# Nanobody substitutions against a Sphingomonas DUF736 family protein

Target: MTTIGTFTQTDEDEFVGELQCFTFHRENLRIVSATDRTSDKSPTHLMMYGDSEVAQGWLNHTQDDRPYIGFRIDDPGFVAPIYPGLYARGDGHSFDLNWTRPKKRRED

Starting nanobody binder, numbered sequentially: DVQLVESGGGLVQPGGSLRLSCAASESIAGIRFLAWYRQGPGEQRELVAVINDLSGPHYADSVKGRFTISRDNAKNMVYLLMSNLRPEDTAVYYCNRRRNDPWGQGTQVTVSS

Here is the predicted structure of the unmutated complex.
Amino acid sequence: MTTIGTFTQTDEDEFVGELQCFTFHRENLRIVSATDRTSDKSPTHLMMYGDSEVAQGWLNHTQDDRPYIGFRIDDPGFVAPIYPGLYARGDGHSFDLNWTRPKKRRED
Amino acid sequence: DVQLVESGGGLVQPGGSLRLSCAASESIAGIRFLAWYRQGPGEQRELVAVINDLSGPHYADSVKGRFTISRDNAKNMVYLLMSNLRPEDTAVYYCNRRRNDPWGQGTQVTVSS
């Protein structure tokens, strides 16, 4: 598990923060509540860089009923989309965006 | 818009207690972030306490251990229980969910002799 971003929730509909890992750094990101959802499968949240939507997120819960927002982030520079999760850090206001490399079977 | 109306302020001695109330005009059951803020004379509005479905409650360091935020969804109420009050807690207190929503008139808390 790698923390690739940090965010602070500023109100019901907004988090502000950044993505940062070894190969990239992007400041001034916003996570906002999605509007005009048409189904339960629609994203509940969007990650914005300026006016550009850069990721979609879905509010969900772990097996022990802990809430998180699961994101799908894709970019032409990525080999494949990544699926990090946004989790409360435990200090009551900060959130970590955590990513884990999916396991792949080598026989396949 | 949900309208939020603050009440319960007053004059109290140091060490005293108050419970502030925030009455909502409609259901708050679906609201995931509800917060109390305060603004002292000549100061900026500051976050005091928040109920947050994602992270649990959060408190400013200056009030931690003395204030408790809670909600009653059946009554459409948010509360701030303030104990061991200090003169520095003197302020107008506001509740809100979104920074860009209209702010109410607030409720004055004065901790003084």

All structures and binding outcomes here are computed from modelled complexes, not measured.

## Phe33Tyr/Asn52Asp/Arg97Lys

Binder Phe33 packs against target Gln9, Asp11 and Glu12. Binder Asn52 hydrogen-bonds to target Gln9, and binder Arg97 holds target Glu12 through a salt bridge and a backbone hydrogen bond. How do these substitutions affect predicted binding?

Result: Very negatively. No reliable pose emerges, so contacts cannot explain the loss. The starting design remains the running best.

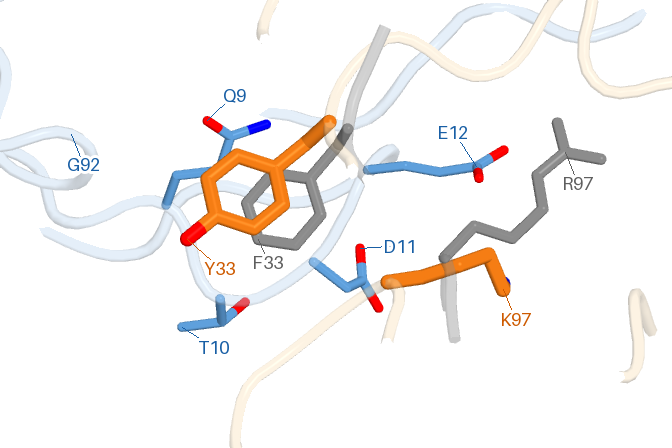
Phe33Tyr and Arg97Lys near target Gln9, Asp11 and Glu12, with old side chains gray, new ones orange and target residues blue. Here and below, any dashes link polar atoms that lie close in one sampled model; the text counts only contacts that most of the models share.

## Ser55Asp/Arg97Asn

Binder Ser55 hydrogen-bonds to the target's Gly92 backbone and touches its Phe95, while binder Arg97 pairs with target Glu12. Is this variant likely to hurt the interaction?

Result: Yes, severely, in the prediction, and the pose is uncertain. Trading a positive charge for a negative one probably suits this acidic target poorly.

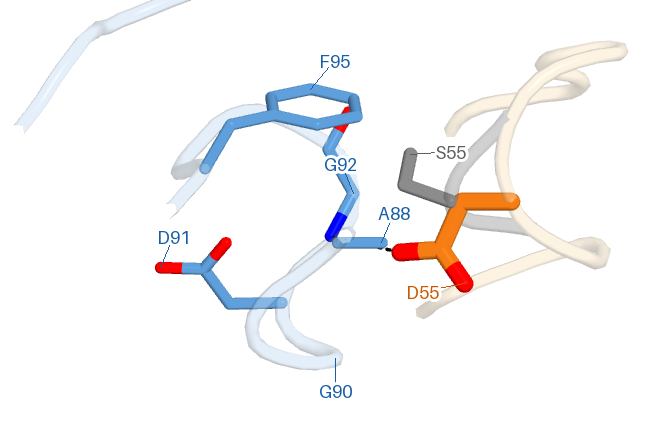
Ser55Asp near target Asp91, Gly92 and Phe95.

## Phe33Trp/Leu54Tyr

Binder Phe33 lies against target Gln9, Asp11 and Glu12, and binder Leu54 against target Phe15, Pro67 and Phe95. Keep or toss?

Result: Keep; predicted binding improves, making this the running best. Trp33 adds target Thr10 and Tyr54 adds target Leu59, while binder Asn52 switches its hydrogen bond to the target's Gly92 backbone. The larger rings plausibly cover more surface, though their contributions cannot be separated.

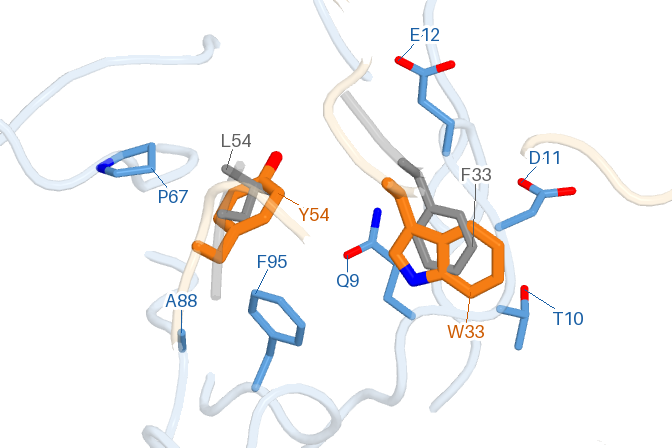
Phe33Trp and Leu54Tyr near target Thr10, Glu12, Pro67 and Phe95.

## Trp33Arg/Tyr54Leu/Ser55Ala

Binder Trp33 spans target Gln9 to Glu12, binder Tyr54 sits in the hydrophobic patch around target Phe95, and binder Ser55 bonds to target Gly92. Is the variant affinity-enhancing, affinity-reducing or neutral?

Result: Strongly affinity-reducing, as modelled. Arg33 loses target Thr10 and Asp11, Leu54 loses target Leu59 and Pro67 but gains Ile69, and Ala55 cannot make the side-chain hydrogen bond. Position 33 may need a broad ring more than a positive charge.

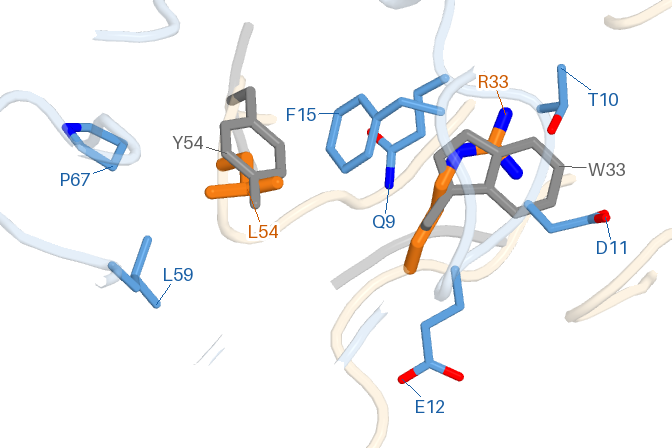
Trp33Arg and Tyr54Leu near target Gln9, Glu12, Phe15 and Pro67.

## Ile31Pro/Ser55Pro/Arg99Asp

Binder Ile31 grazes target Glu12, binder Ser55 bonds to target Gly92, and binder Arg99 salt-bridges target Glu14. Does the modelled complex tighten or loosen?

Result: It loosens greatly, with no dependable pose. Asp99 may repel target Glu14, and the prolines could distort the binder's loops.

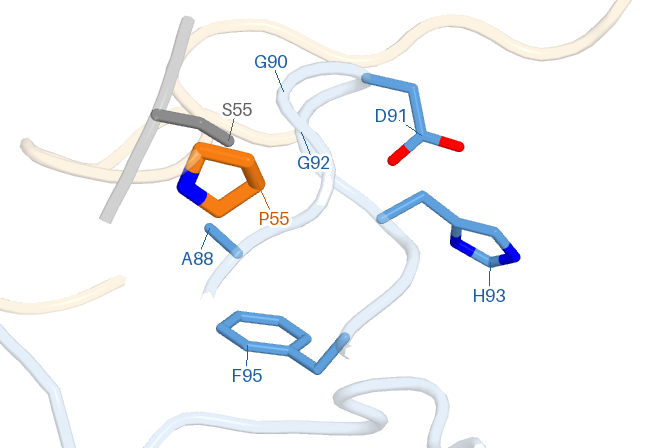
Ser55Pro, overlaid on the earlier design's pose, near target Gly92 and Phe95.

## Gly30Ser/Asp53Met

Binder Gly30 only brushes target Glu12, as binder Asp53 does target Pro67. What is the predicted impact on binding?

Result: Positive, and this becomes the running best. Ser30 stays peripheral, while Met53 packs against target Leu59 and Pro67. Replacing a charge with a nonpolar side chain beside this hydrophobic patch is the likelier explanation.

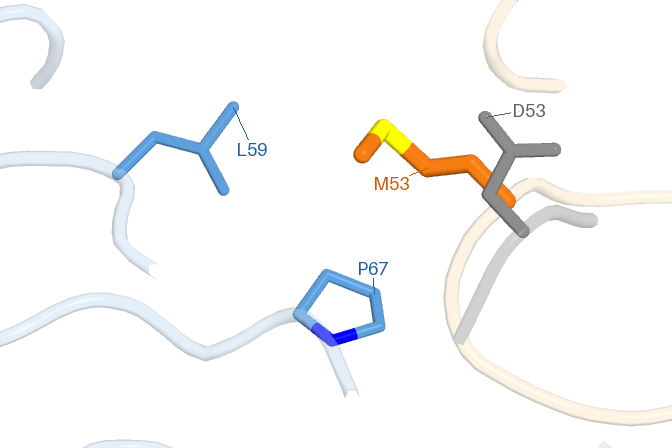
Asp53Met near target Leu59 and Pro67.

## Tyr54Met/Gly56Asn

Binder Tyr54 rests on target Phe15, Pro67 and Phe95, and binder Gly56 skims target Gly92. Are these substitutions likely to hurt?

Result: Yes, predicted binding is far worse. Without a trustworthy pose, the cause is unclear.

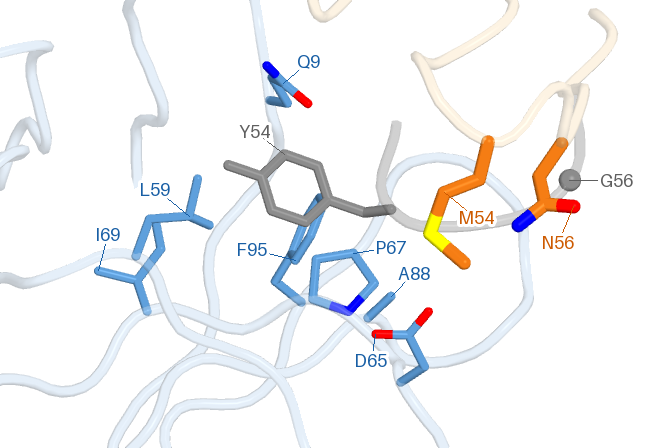
Tyr54Met/Gly56Asn, overlaid on the earlier design's pose, near target Leu59, Pro67 and Phe95.

## Met53Asp/Gly56Asn

Binder Met53 covers target Leu59 and Pro67, while binder Gly56 hardly reaches target Gly92. Keep or toss?

Result: Toss; computed binding worsens sharply. Asn56 hydrogen-bonds to target His93, but Asp53 makes no lasting contact. Binder Arg32 also loses its salt bridge to target Asp13, and binder Asn52 its bond to target Gly92. Lost hydrophobic packing probably contributes.

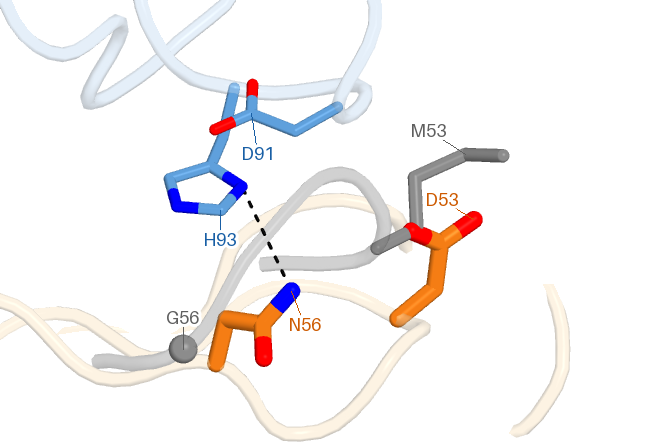
Met53Asp/Gly56Asn near target Asp91 and His93, with the old binder overlaid on the new pose.

## Asn52Gln/Tyr54Met/Gly56Asn

Binder Asn52 bonds to the target's Gly92 backbone, binder Tyr54 meets target Phe15, Pro67 and Phe95, and binder Gly56 grazes target Gly92. Does the variant enhance affinity, reduce it or neither?

Result: It enhances predicted affinity and becomes the running best. Gln52 keeps the hydrogen bond, Met54 packs against target Leu59, Pro67, Tyr68, Ile69 and Phe95, and Asn56 stays marginal. Binder Met53 loses target Pro67.

Only Gln52 separates this variant from Tyr54Met/Gly56Asn, so it makes the difference in this setting. Its extra length may preserve the bond while letting flexible Met54 settle into the patch.

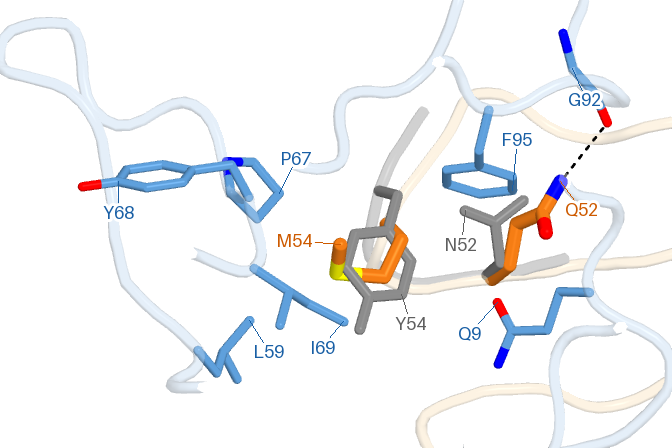
Asn52Gln and Tyr54Met near target Tyr68, Ile69, Gly92 and Phe95.

## Ala29Ser/Ser55Ala

Binder Ala29 has no persistent target contact, and binder Ser55 now just packs against target Phe95. Does the modelled complex tighten or loosen?

Result: Neither; it is about the same, and the running best stands. Ser29 stays clear of the target and Ala55 still touches target Phe95, suggesting the hydroxyl at 55 is dispensable here.

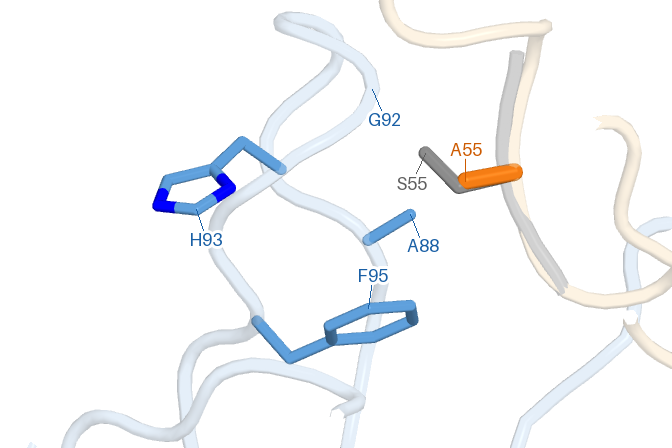
Ser55Ala near target Gly92 and Phe95.

## Gln52Lys/Arg97Thr/Arg99Ile

Binder Gln52 bonds to target Gly92, while binder Arg97 and Arg99 salt-bridge target Glu12 and Glu14. How is binding expected to respond?

Result: Very negatively, with no settled pose. Neither threonine nor isoleucine can form a salt bridge, which plausibly accounts for much of the loss.

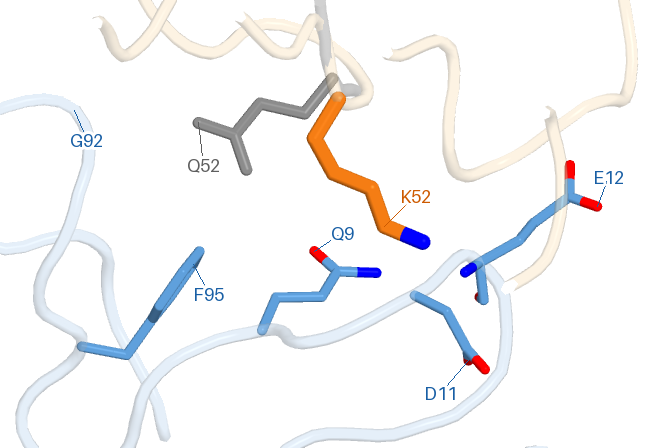
Gln52Lys, overlaid on the earlier design's pose, near target Gln9 and Gly92.

## Ser55Phe/Arg98Ser

Binder Ser55 touches target Phe95, and binder Arg98 salt-bridges target Glu12 and Asp13. Is this pair likely to harm the interaction?

Result: Yes, the predicted harm is large and the pose unreliable. Ser98 gives up the charge, and Phe55 may crowd the target's Gly92 loop.

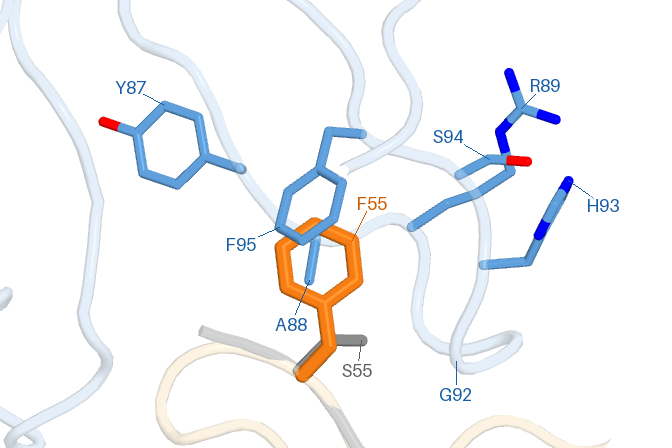
Ser55Phe, overlaid on the earlier design's pose, near target Ala88, Gly92 and Phe95.

## Ser55Tyr/Arg97Tyr/Arg99Asn

Binder Ser55 adjoins target Phe95, while binder Arg97 and Arg99 pair with target Glu12 and Glu14. Keep or toss?

Result: Toss; predicted binding falls steeply, and the binder has no clear placement. Two lost charges and added bulk at 55 are both plausible causes.

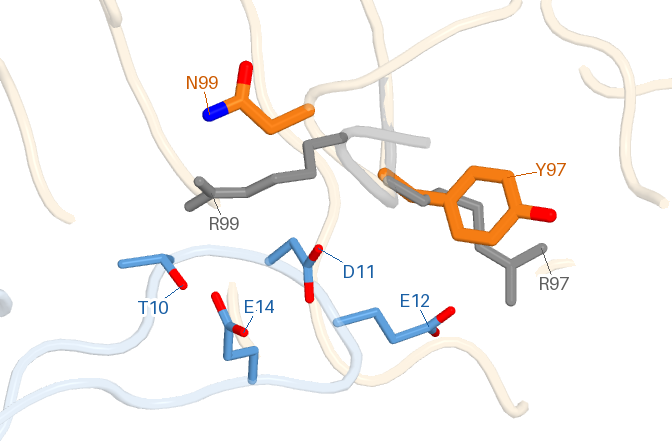
Arg97Tyr and Arg99Asn, overlaid on the earlier design's pose, near target Glu12 and Glu14.

## Trp33Leu/Arg98Ile

Binder Trp33 covers target Gln9 to Glu12, and binder Arg98 engages target Glu12 and Asp13. Is the variant affinity-enhancing, affinity-reducing or neutral?

Result: Strongly affinity-reducing in the model, with an uncertain pose. These aliphatic side chains presumably replace neither the broad ring nor the charge.

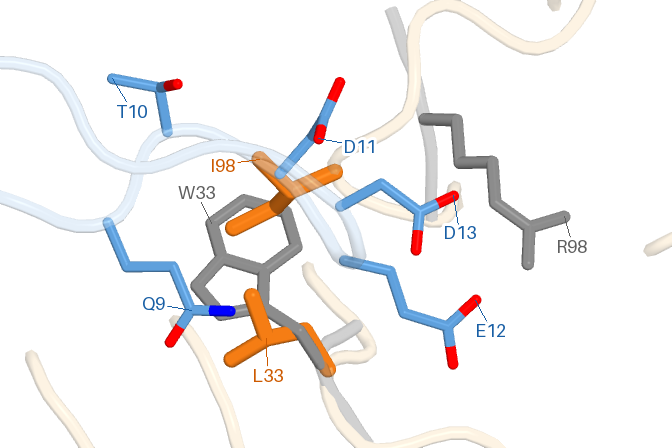
Trp33Leu/Arg98Ile, overlaid on the earlier design's pose, near target Gln9, Glu12 and Asp13.

## Asn56Trp/Pro57Ser

Binder Asn56 and Pro57 lightly touch the target loop around Gly92. Does the modelled complex tighten or loosen?

Result: It loosens greatly. Trp56 reaches target Arg66, Ala88 and Gly90, Ser57 stays marginal, and binder Gln52 gains contacts. However, binder Met53 and Met54 both lose target Leu59, and Met54 also loses target Tyr68. The bulky ring or the missing proline may pull CDR2 off the hydrophobic patch.

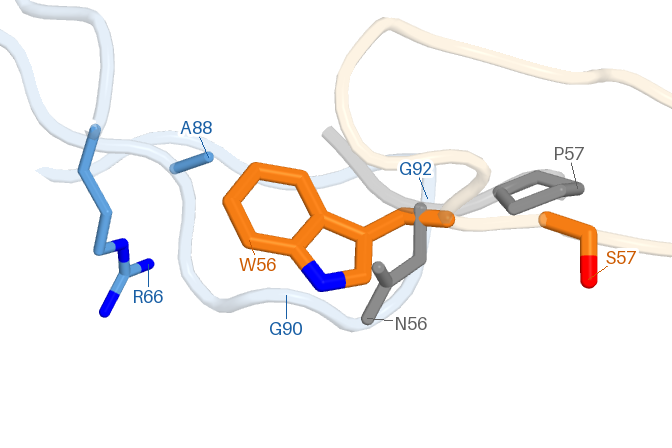
Asn56Trp/Pro57Ser near target Arg66, Ala88, Gly90 and Gly92.

## Arg32Ser/Asn56Gln

Binder Arg32 hydrogen-bonds to target Glu12 and salt-bridges target Asp13, while binder Asn56 brushes target Gly90 and Gly92. What is the predicted effect on binding?

Result: Very negative, with no reliable pose. Losing the arginine seems the likelier cause, although the two substitutions are not tested separately.

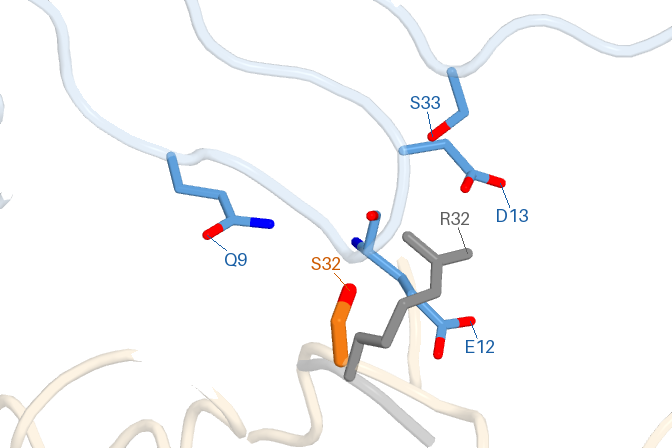
Arg32Ser, overlaid on the earlier design's pose, near target Glu12 and Asp13.

## The overall best design

The best design carries Gly30Ser/Phe33Trp/Asn52Gln/Asp53Met/Leu54Met/Gly56Asn. Its predicted binding is far better than that of the starting design, and its interface is modelled with confidence.

Final sequence: DVQLVESGGGLVQPGGSLRLSCAASESIASIRWLAWYRQGPGEQRELVAVIQMMSNPHYADSVKGRFTISRDNAKNMVYLLMSNLRPEDTAVYYCNRRRNDPWGQGTQVTVSS

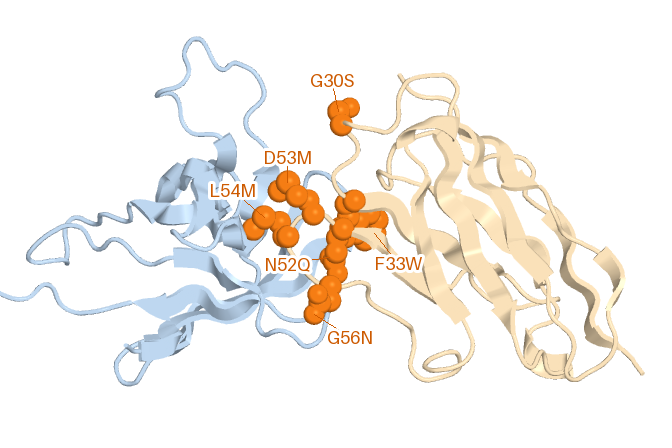
The whole final complex, with the target pale blue, the binder pale orange and side chains that differ from the start as orange spheres.

## What this target wants

The predictions favor arginines at binder positions 32 in CDR1 and 97, 98 and 99 in CDR3, facing the target's acidic stretch from Asp11 to Glu14. Every variant replacing one fares far worse, though always alongside other substitutions. Next to them, a broad ring such as Trp33 suits target Gln9 to Glu12.

In CDR2, they favor methionines at 53 and 54 against the target's hydrophobic patch around Leu59, Pro67 and Phe95. Met54 is favored together with Gln52, which, like binder His58, hydrogen-bonds to the target's Gly92 backbone. Position 55 appears to suit a small side chain, serine or alanine.

The predictions argue against removing the arginines, adding acidic residues at the interface, putting proline or a large ring at 55, and pairing a bulky residue at 56 with the loss of Pro57.